# Editing an antibody against a PemK/MazF toxin

The target is a type II toxin-antitoxin system PemK/MazF family toxin from Alphaproteobacteria.

Target sequence: MVAAQDQFPDAGDLYWLDFGEASGHEQSGRRPALVVSPRSYNSSSSFVVVCPVTRQSKPWPYKVPLVASSEISGFVLVDQVRSVDRRLRLRRFGGRASDDSLSEVRSVLASILGIPVAP

Starting antibody Fv, numbered sequentially along each chain: VH: QVHLQQSGAELMKPGASVKISCKATGYTFTDVYSEWVKQRPGHGLEWLGEIYLENGKTHYNEKFKGKATFTTDTSSNTAYMQLSSLTSEDSAVYYCSRIYGAYFKLYWGQGTSVTVSS VL: DIVMTQATPSIPVTPGESVSISCRSNKSLLLGGVSTWLYWFLQRPGQSPRLLIFRVSYRASGVPDRFSGSGSGTAFTLRISRVEAADVGIYFCLQHSPTQNTFGAGTKLELK

This is the structural model for those sequences.
Amino acid sequence: MVAAQDQFPDAGDLYWLDFGEASGHEQSGRRPALVVSPRSYNSSSSFVVVCPVTRQSKPWPYKVPLVASSEISGFVLVDQVRSVDRRLRLRRFGGRASDDSLSEVRSVLASILGIPVAP
Amino acid sequence: QVHLQQSGAELMKPGASVKISCKATGYTFTDVYSEWVKQRPGHGLEWLGEIYLENGKTHYNEKFKGKATFTTDTSSNTAYMQLSSLTSEDSAVYYCSRIYGAYFKLYWGQGTSVTVSS
Amino acid sequence: DIVMTQATPSIPVTPGESVSISCRSNKSLLLGGVSTWLYWFLQRPGQSPRLLIFRVSYRASGVPDRFSGSGSGTAFTLRISRVEAADVGIYFCLQHSPTQNTFGAGTKLELK
Repeated sequence: MVAAQDQFPDAGDLYWLDFGEASGHEQSGRRPALVVSPRSYNSSSSFVVVCPVTRQSKPWPYKVPLVASSEISGFVLVDQVRSVDRRLRLRRFGGRASDDSLSEVRSVLASILGIPVAP
Repeated sequence: QVHLQQSGAELMKPGASVKISCKATGYTFTDVYSEWVKQRPGHGLEWLGEIYLENGKTHYNEKFKGKATFTTDTSSNTAYMQLSSLTSEDSAVYYCSRIYGAYFKLYWGQGTSVTVSS
Repeated sequence: DIVMTQATPSIPVTPGESVSISCRSNKSLLLGGVSTWLYWFLQRPGQSPRLLIFRVSYRASGVPDRFSGSGSGTAFTLRISRVEAADVGIYFCLQHSPTQNTFGAGTKLELK
């Protein structure tokens, strides 16, 4: 059976998510996020790994500017990466980030996680 | 478009205080920082600090802490900067600016000239 | 304290040429080992500043791709290919960090 489906989220996809109030966040309602887990994982799991997107412009080392063909704009909060239930949280497809934005997000994430990269 | 209108030029005596206003009109939000910048001939531009319009939280350049005080009036979308204990070193053009990160845009006011004469 | 230096106060250009504008800091601008918040903007006389580049190399909305930014650590460059008459004015760099923002003194781009 072919597990890779176009209807599953892929790394670089932007979605509007419902963030839960019980998580300790001050947020409620729908918020944008960038999918960082690949389709191969997302299609085989109940979860998807995402980074939230914020419009707040104050510099932070782990913010990456979001360049996208999308109405969603702002900065990816890479150090707020989280796993969310795909069916419960992902609401509406919001477009795609540029390859350069996704690549920088993944590089920053690797640095945060202490994942070495070969020169 | 956002327009930032600052209050007019001030001629002041040493030791006095002055309050400069910066009012935003047009397409405005309160979830933004208002930044303050000082410019003297020969000294370039110096950042004084910022205030978050929504809740009034401030962050001062340590160099100007105690000299500058920021406040805001959210209902009129206006930020204020007060300069205290004026000296000739405070003679400058002062700018406000706002960075709307969701739009990657930076707006500046027209500047306010403060002259301190002995 | 971080000091930003634009060593060249003025650069004469002819339309169609390419030009580079330099900005240097006395300290590394790398934050958290991963990012640098360095901006370039253009101010023409009597106009509000226009943001061109943020975070070293990201073009702001509506900025043509003939503007590009590069650099790391302490040395940064704005490159303008195929300069147009509308590109004249004063170019400033700005570093933005959690504790301070620091401007360069500006580099004027003017027609020969």

All structures and binding effects here are model predictions, and experiments might show something different.

## Round 1: heavy F104L and light R55K

Heavy F104L with light R55K underperforms the starting baseline in silico. Heavy F104, in CDR-H3, rests against target G74 and F75. Light R55, in CDR-L2, touches target P65, hydrogen-bonds to the K63 backbone and forms a salt bridge with E104. Lysine keeps the charge but may struggle to reach both polar partners. The variant has no reliable pose to check this against.

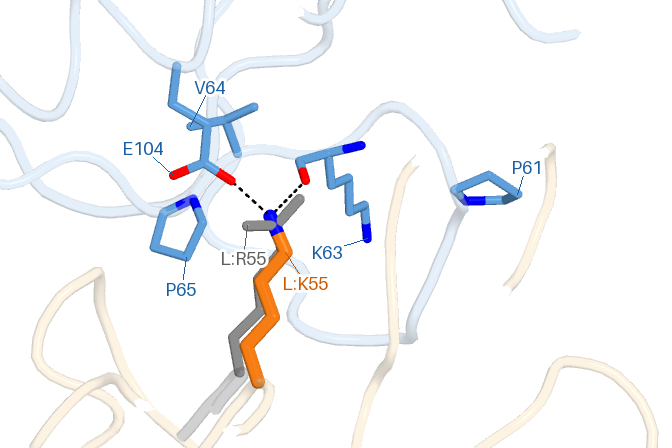
Light R55K near target K63, P65 and E104, with the old side chain gray, the new one orange and target residues blue. Each close-up shows one of several predicted models, with close polar atoms joined by dashes; the discussion ignores those that don't recur across predictions.

## Round 2: heavy Y33Q and light W37F

With heavy Y33Q and light W37F, the modelled interaction gets much weaker. Both positions lie in their chain's first CDR. Heavy Y33 leans on target K58, while light W37 covers target P59, K63 and F75 and hydrogen-bonds to the W60 backbone. The new pose is uncertain, but phenylalanine lacks tryptophan's ring NH, and glutamine offers no flat ring to the lysine.

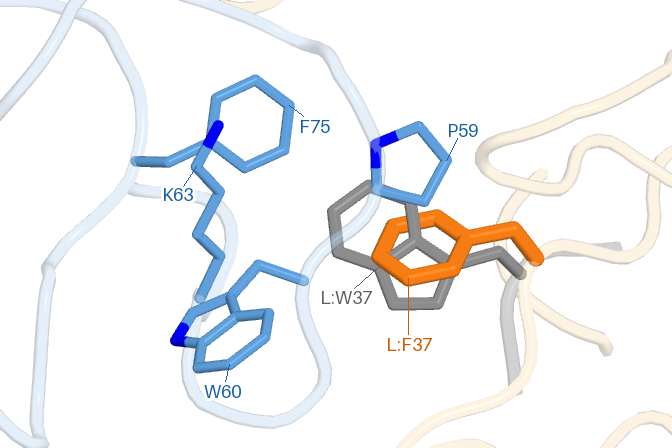
Light W37F beside target P59, W60, K63 and F75.

## Round 3: light S35Y/Y39F

The predicted effect of light S35Y/Y39F is strongly negative. In CDR-L1, S35 sits against target P61 and hydrogen-bonds to its backbone, while light Y39 only grazes target P59. Tyrosine's hydroxyl lies much farther out than serine's and probably cannot make the same bond, although no dependable pose emerges.

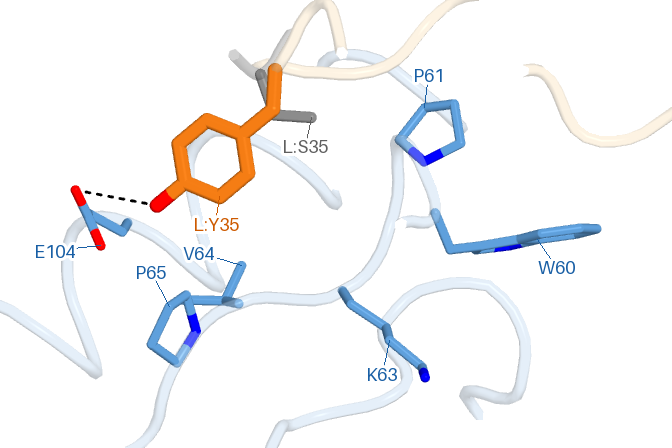
Light S35Y near target W60, P61 and K63.

## Round 4: heavy I99M and light S35G

Heavy I99M plus light S35G weakens the modelled interaction. Heavy I99, in CDR-H3, only brushes target S57, and methionine offers that serine no good polar partner. Glycine at light 35 removes the hydroxyl that bonds to target P61. Without a settled pose, that loss is only a plausible explanation.

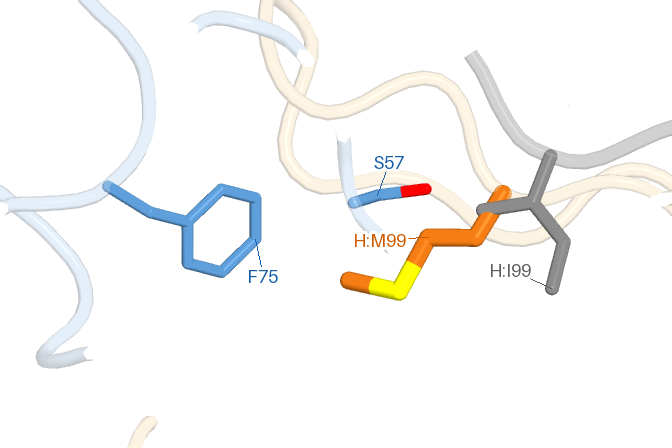
Heavy I99M near target S57 and F75.

## Round 5: light S35Y/R55K

Light S35Y/R55K underperforms by a wide margin in silico, again with no trustworthy pose. The pair puts two hydrogen bonds to the target backbone at risk, at P61 and K63. It falls further than round 1, which also contains R55K, hinting that S35Y is harder to accommodate than heavy F104L.

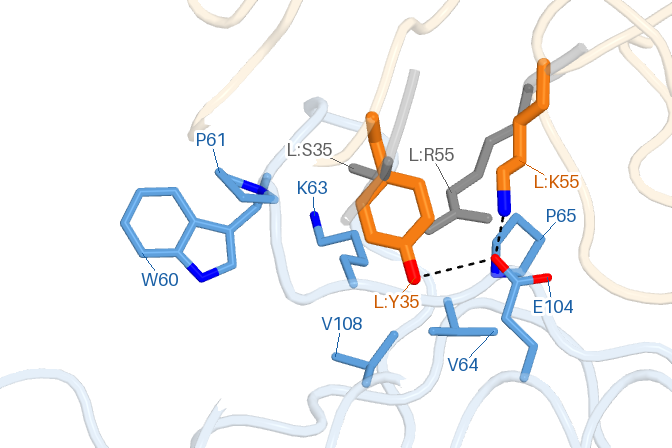
Light S35Y/R55K with target P61, K63, P65 and E104.

## Round 6: heavy F29W/I99D

Heavy F29W/I99D outperforms the baseline in silico. In CDR-H1, W29 lies against target R55, which phenylalanine hardly reached. Heavy D99 turns a glancing contact with target S57 into packing and a hydrogen bond. A broad ring suits arginine and a carboxylate suits serine, so either edit may help. Both enter the baseline.

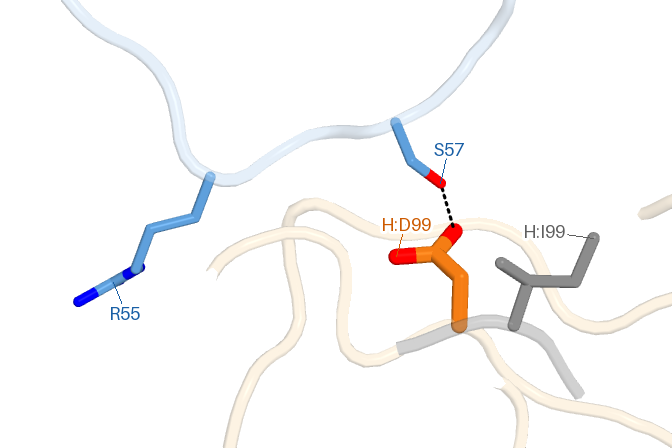
Heavy I99D near target R55 and S57.

## Round 7: heavy D31N and light F54L

Heavy D31N with light F54L leaves the modelled interaction about the same. Heavy D31, in CDR-H1, by now only skims target R55 and Q56, so its charge may matter little. At framework position light 54, leucine keeps the contact with target F75 but loses P65. Light Y58 meanwhile picks up target V67, possibly compensating. Neither edit is kept.

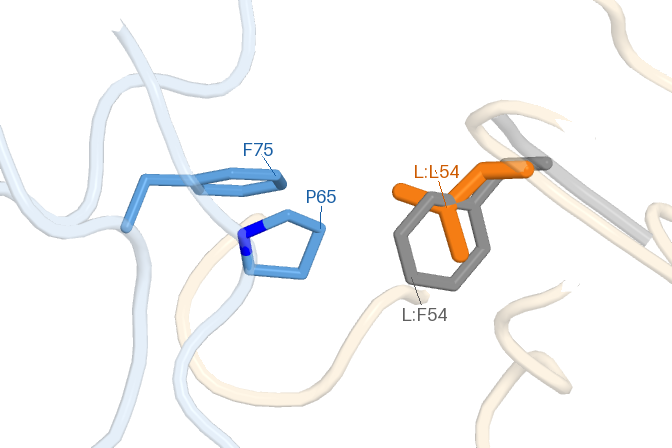
Light F54L beside target P65 and F75.

## Round 8: light V34T/H96Y

For light V34T/H96Y, the predicted effect is negative. In CDR-L1, T34 keeps valine's contact with target Y62 and adds a hydrogen bond to the P61 backbone, but lets go of V108. In CDR-L3, Y96 touches target K58 as well as P59. Elsewhere, light W37 loses its bond to target W60, and heavy A102 loses target R55 and S73. These losses may outweigh the gains, so the baseline stands.

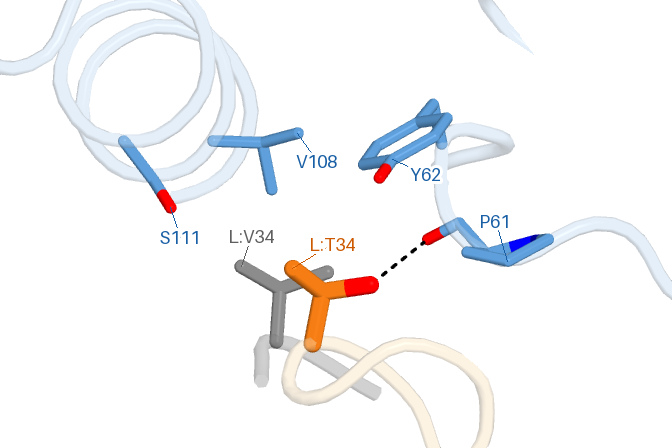
Light V34T among target P61, Y62, V108 and S111.

## Round 9: light Y58W/P98E

The modelled interaction gets stronger with light Y58W/P98E. In CDR-L2, Y58 touches target P65 and hydrogen-bonds to E104. Tryptophan gives up that bond but spreads across target P65, V67, D100 and S101. Light E98, in CDR-L3, just grazes target P59, where proline made no lasting contact.

The wider ring is the likelier contributor, though the pose also shifts, bringing heavy A102 onto target P65 and F75. Both edits carry forward.

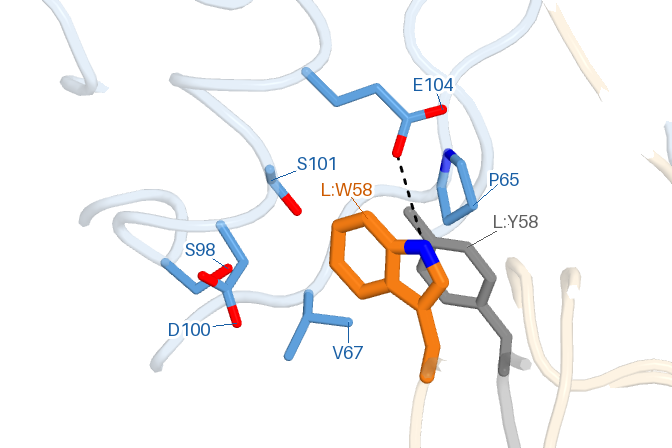
Light Y58W with target P65, V67, D100, S101 and E104.

## Round 10: heavy D99H/G101L

Heavy D99H/G101L has a positive predicted effect. H99 drops aspartate's hydrogen bond to target S57, but L101, also in CDR-H3, bonds to that serine through its own backbone. Its side chain meets target F75, which glycine scarcely touched, and this hydrophobic contact may explain the gain.

The pose moves again. Heavy Y52 reaches target K58, while heavy W29's packing and heavy D31's salt bridge with target R55 disappear. The pair joins the baseline.

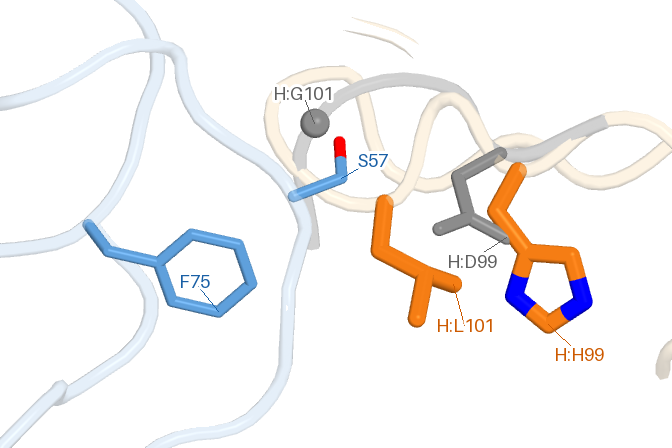
Heavy D99H/G101L near target S57 and F75, with the old binder laid onto the new pose.

## Round 11: heavy F104V and light W37V

In silico, heavy F104V with light W37V underperforms badly. In the current baseline, heavy F104 covers target P65, L66 and V67. Light W37 spans target P59, W60 and F75 and still bonds to the W60 backbone. Valine is probably too short for either role and has no side-chain hydrogen-bond donor. The variant cannot be placed with confidence.

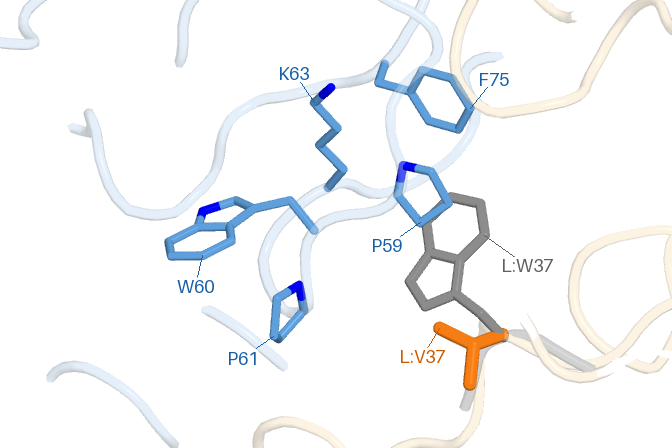
Light W37V near target P59, W60 and F75, with the variant laid onto the earlier design's pose.

## Round 12: heavy L101S and light V34I

Heavy L101S and light V34I make the modelled interaction far weaker. Serine bonds to the target R55 backbone but gives up leucine's contacts with S57 and F75. Isoleucine holds target Y62 and V108 but loses P61. Heavy A102 also loses its bond to target S57. New polar contacts, including a salt bridge from heavy E50 to target K58, apparently cannot make up the difference.

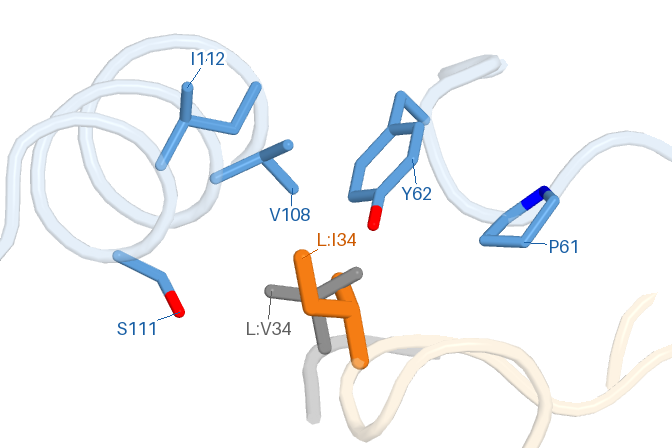
Light V34I among target P61, Y62, V108 and I112.

## Round 13: heavy H59W and light F54W

Heavy H59W plus light F54W has a large negative predicted effect. In CDR-H2, W59 reaches target K58, where histidine had no stable contact, and light W54 retains target P65 and F75. However, heavy Y52 leaves target K58 and heavy L101 leaves target F75. The larger rings may crowd out their neighbours, but the contacts don't fully explain so large a drop.

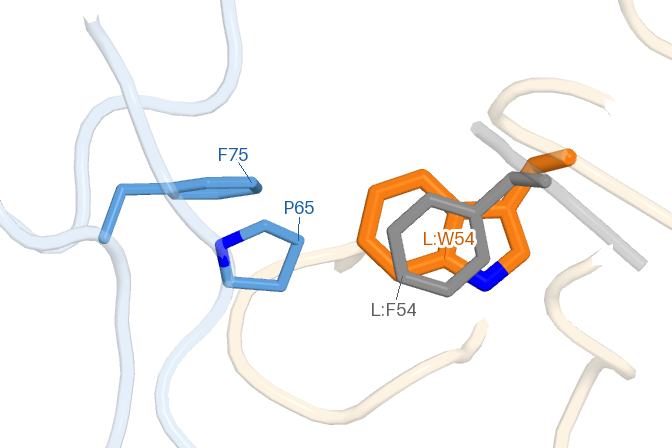
Light F54W beside target P65 and F75.

## Round 14: heavy Y33S and light S35L

Heavy Y33S with light S35L underperforms in silico. Serine no longer reaches target K58 and P59, both of which the tyrosine covered. Leucine cannot make light S35's hydrogen bond and only brushes target P61. Light L31 gains contacts with target W60 and Y62, seemingly too little to compensate. Neither edit is kept.

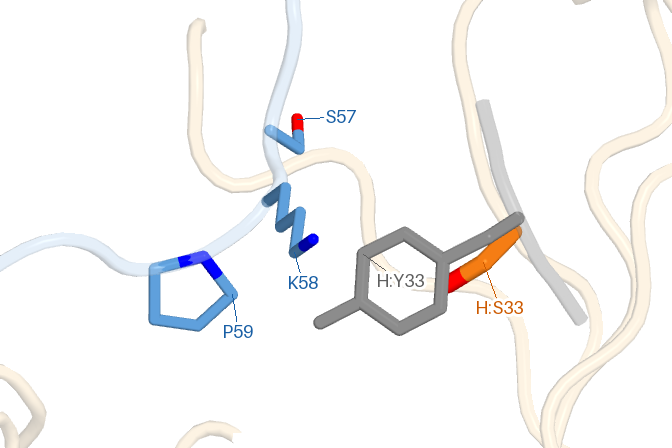
Heavy Y33S near target S57, K58 and P59.

## What this target wants from a binder

The best design comes from round 10 and carries heavy F29W/I99H/G101L and light Y58W/P98E. It far outperforms the starting antibody in silico, and its interface is predicted with confidence.

Final sequence: VH: QVHLQQSGAELMKPGASVKISCKATGYTWTDVYSEWVKQRPGHGLEWLGEIYLENGKTHYNEKFKGKATFTTDTSSNTAYMQLSSLTSEDSAVYYCSRHYLAYFKLYWGQGTSVTVSS VL: DIVMTQATPSIPVTPGESVSISCRSNKSLLLGGVSTWLYWFLQRPGQSPRLLIFRVSWRASGVPDRFSGSGSGTAFTLRISRVEAADVGIYFCLQHSETQNTFGAGTKLELK

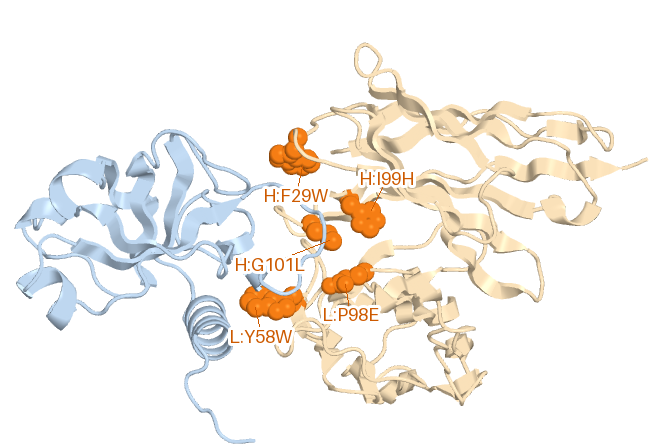
The final complex, with the target pale blue, the binder pale orange and side chains that differ from the start as orange spheres.

Every edit is tested in a pair, so preferences at single positions are inferences. Along the target's R55 to Y62 loop, the predictions favor rings at heavy Y33 and light W37, a small hydroxyl at light S35 and a compact valine at light 34. Light S35 and W37 both hydrogen-bond to that loop's backbone, while heavy L101 and A102 use their own backbones to hold target S57.

Across target P65, V67 and F75, the predictions favor hydrophobic coverage from heavy L101, heavy F104 and light W58, with phenylalanine or perhaps leucine at light 54. Arginine at light 55 links the target's K63 backbone to E104.

The changes to avoid, by these predictions, are shrinking the aromatics at heavy 33, heavy 104 or light 37, replacing light S35 or R55, and adding bulk at light 54 and heavy 59 together. New polar contacts that come at the cost of existing hydrophobic packing also tend to fare poorly in the models.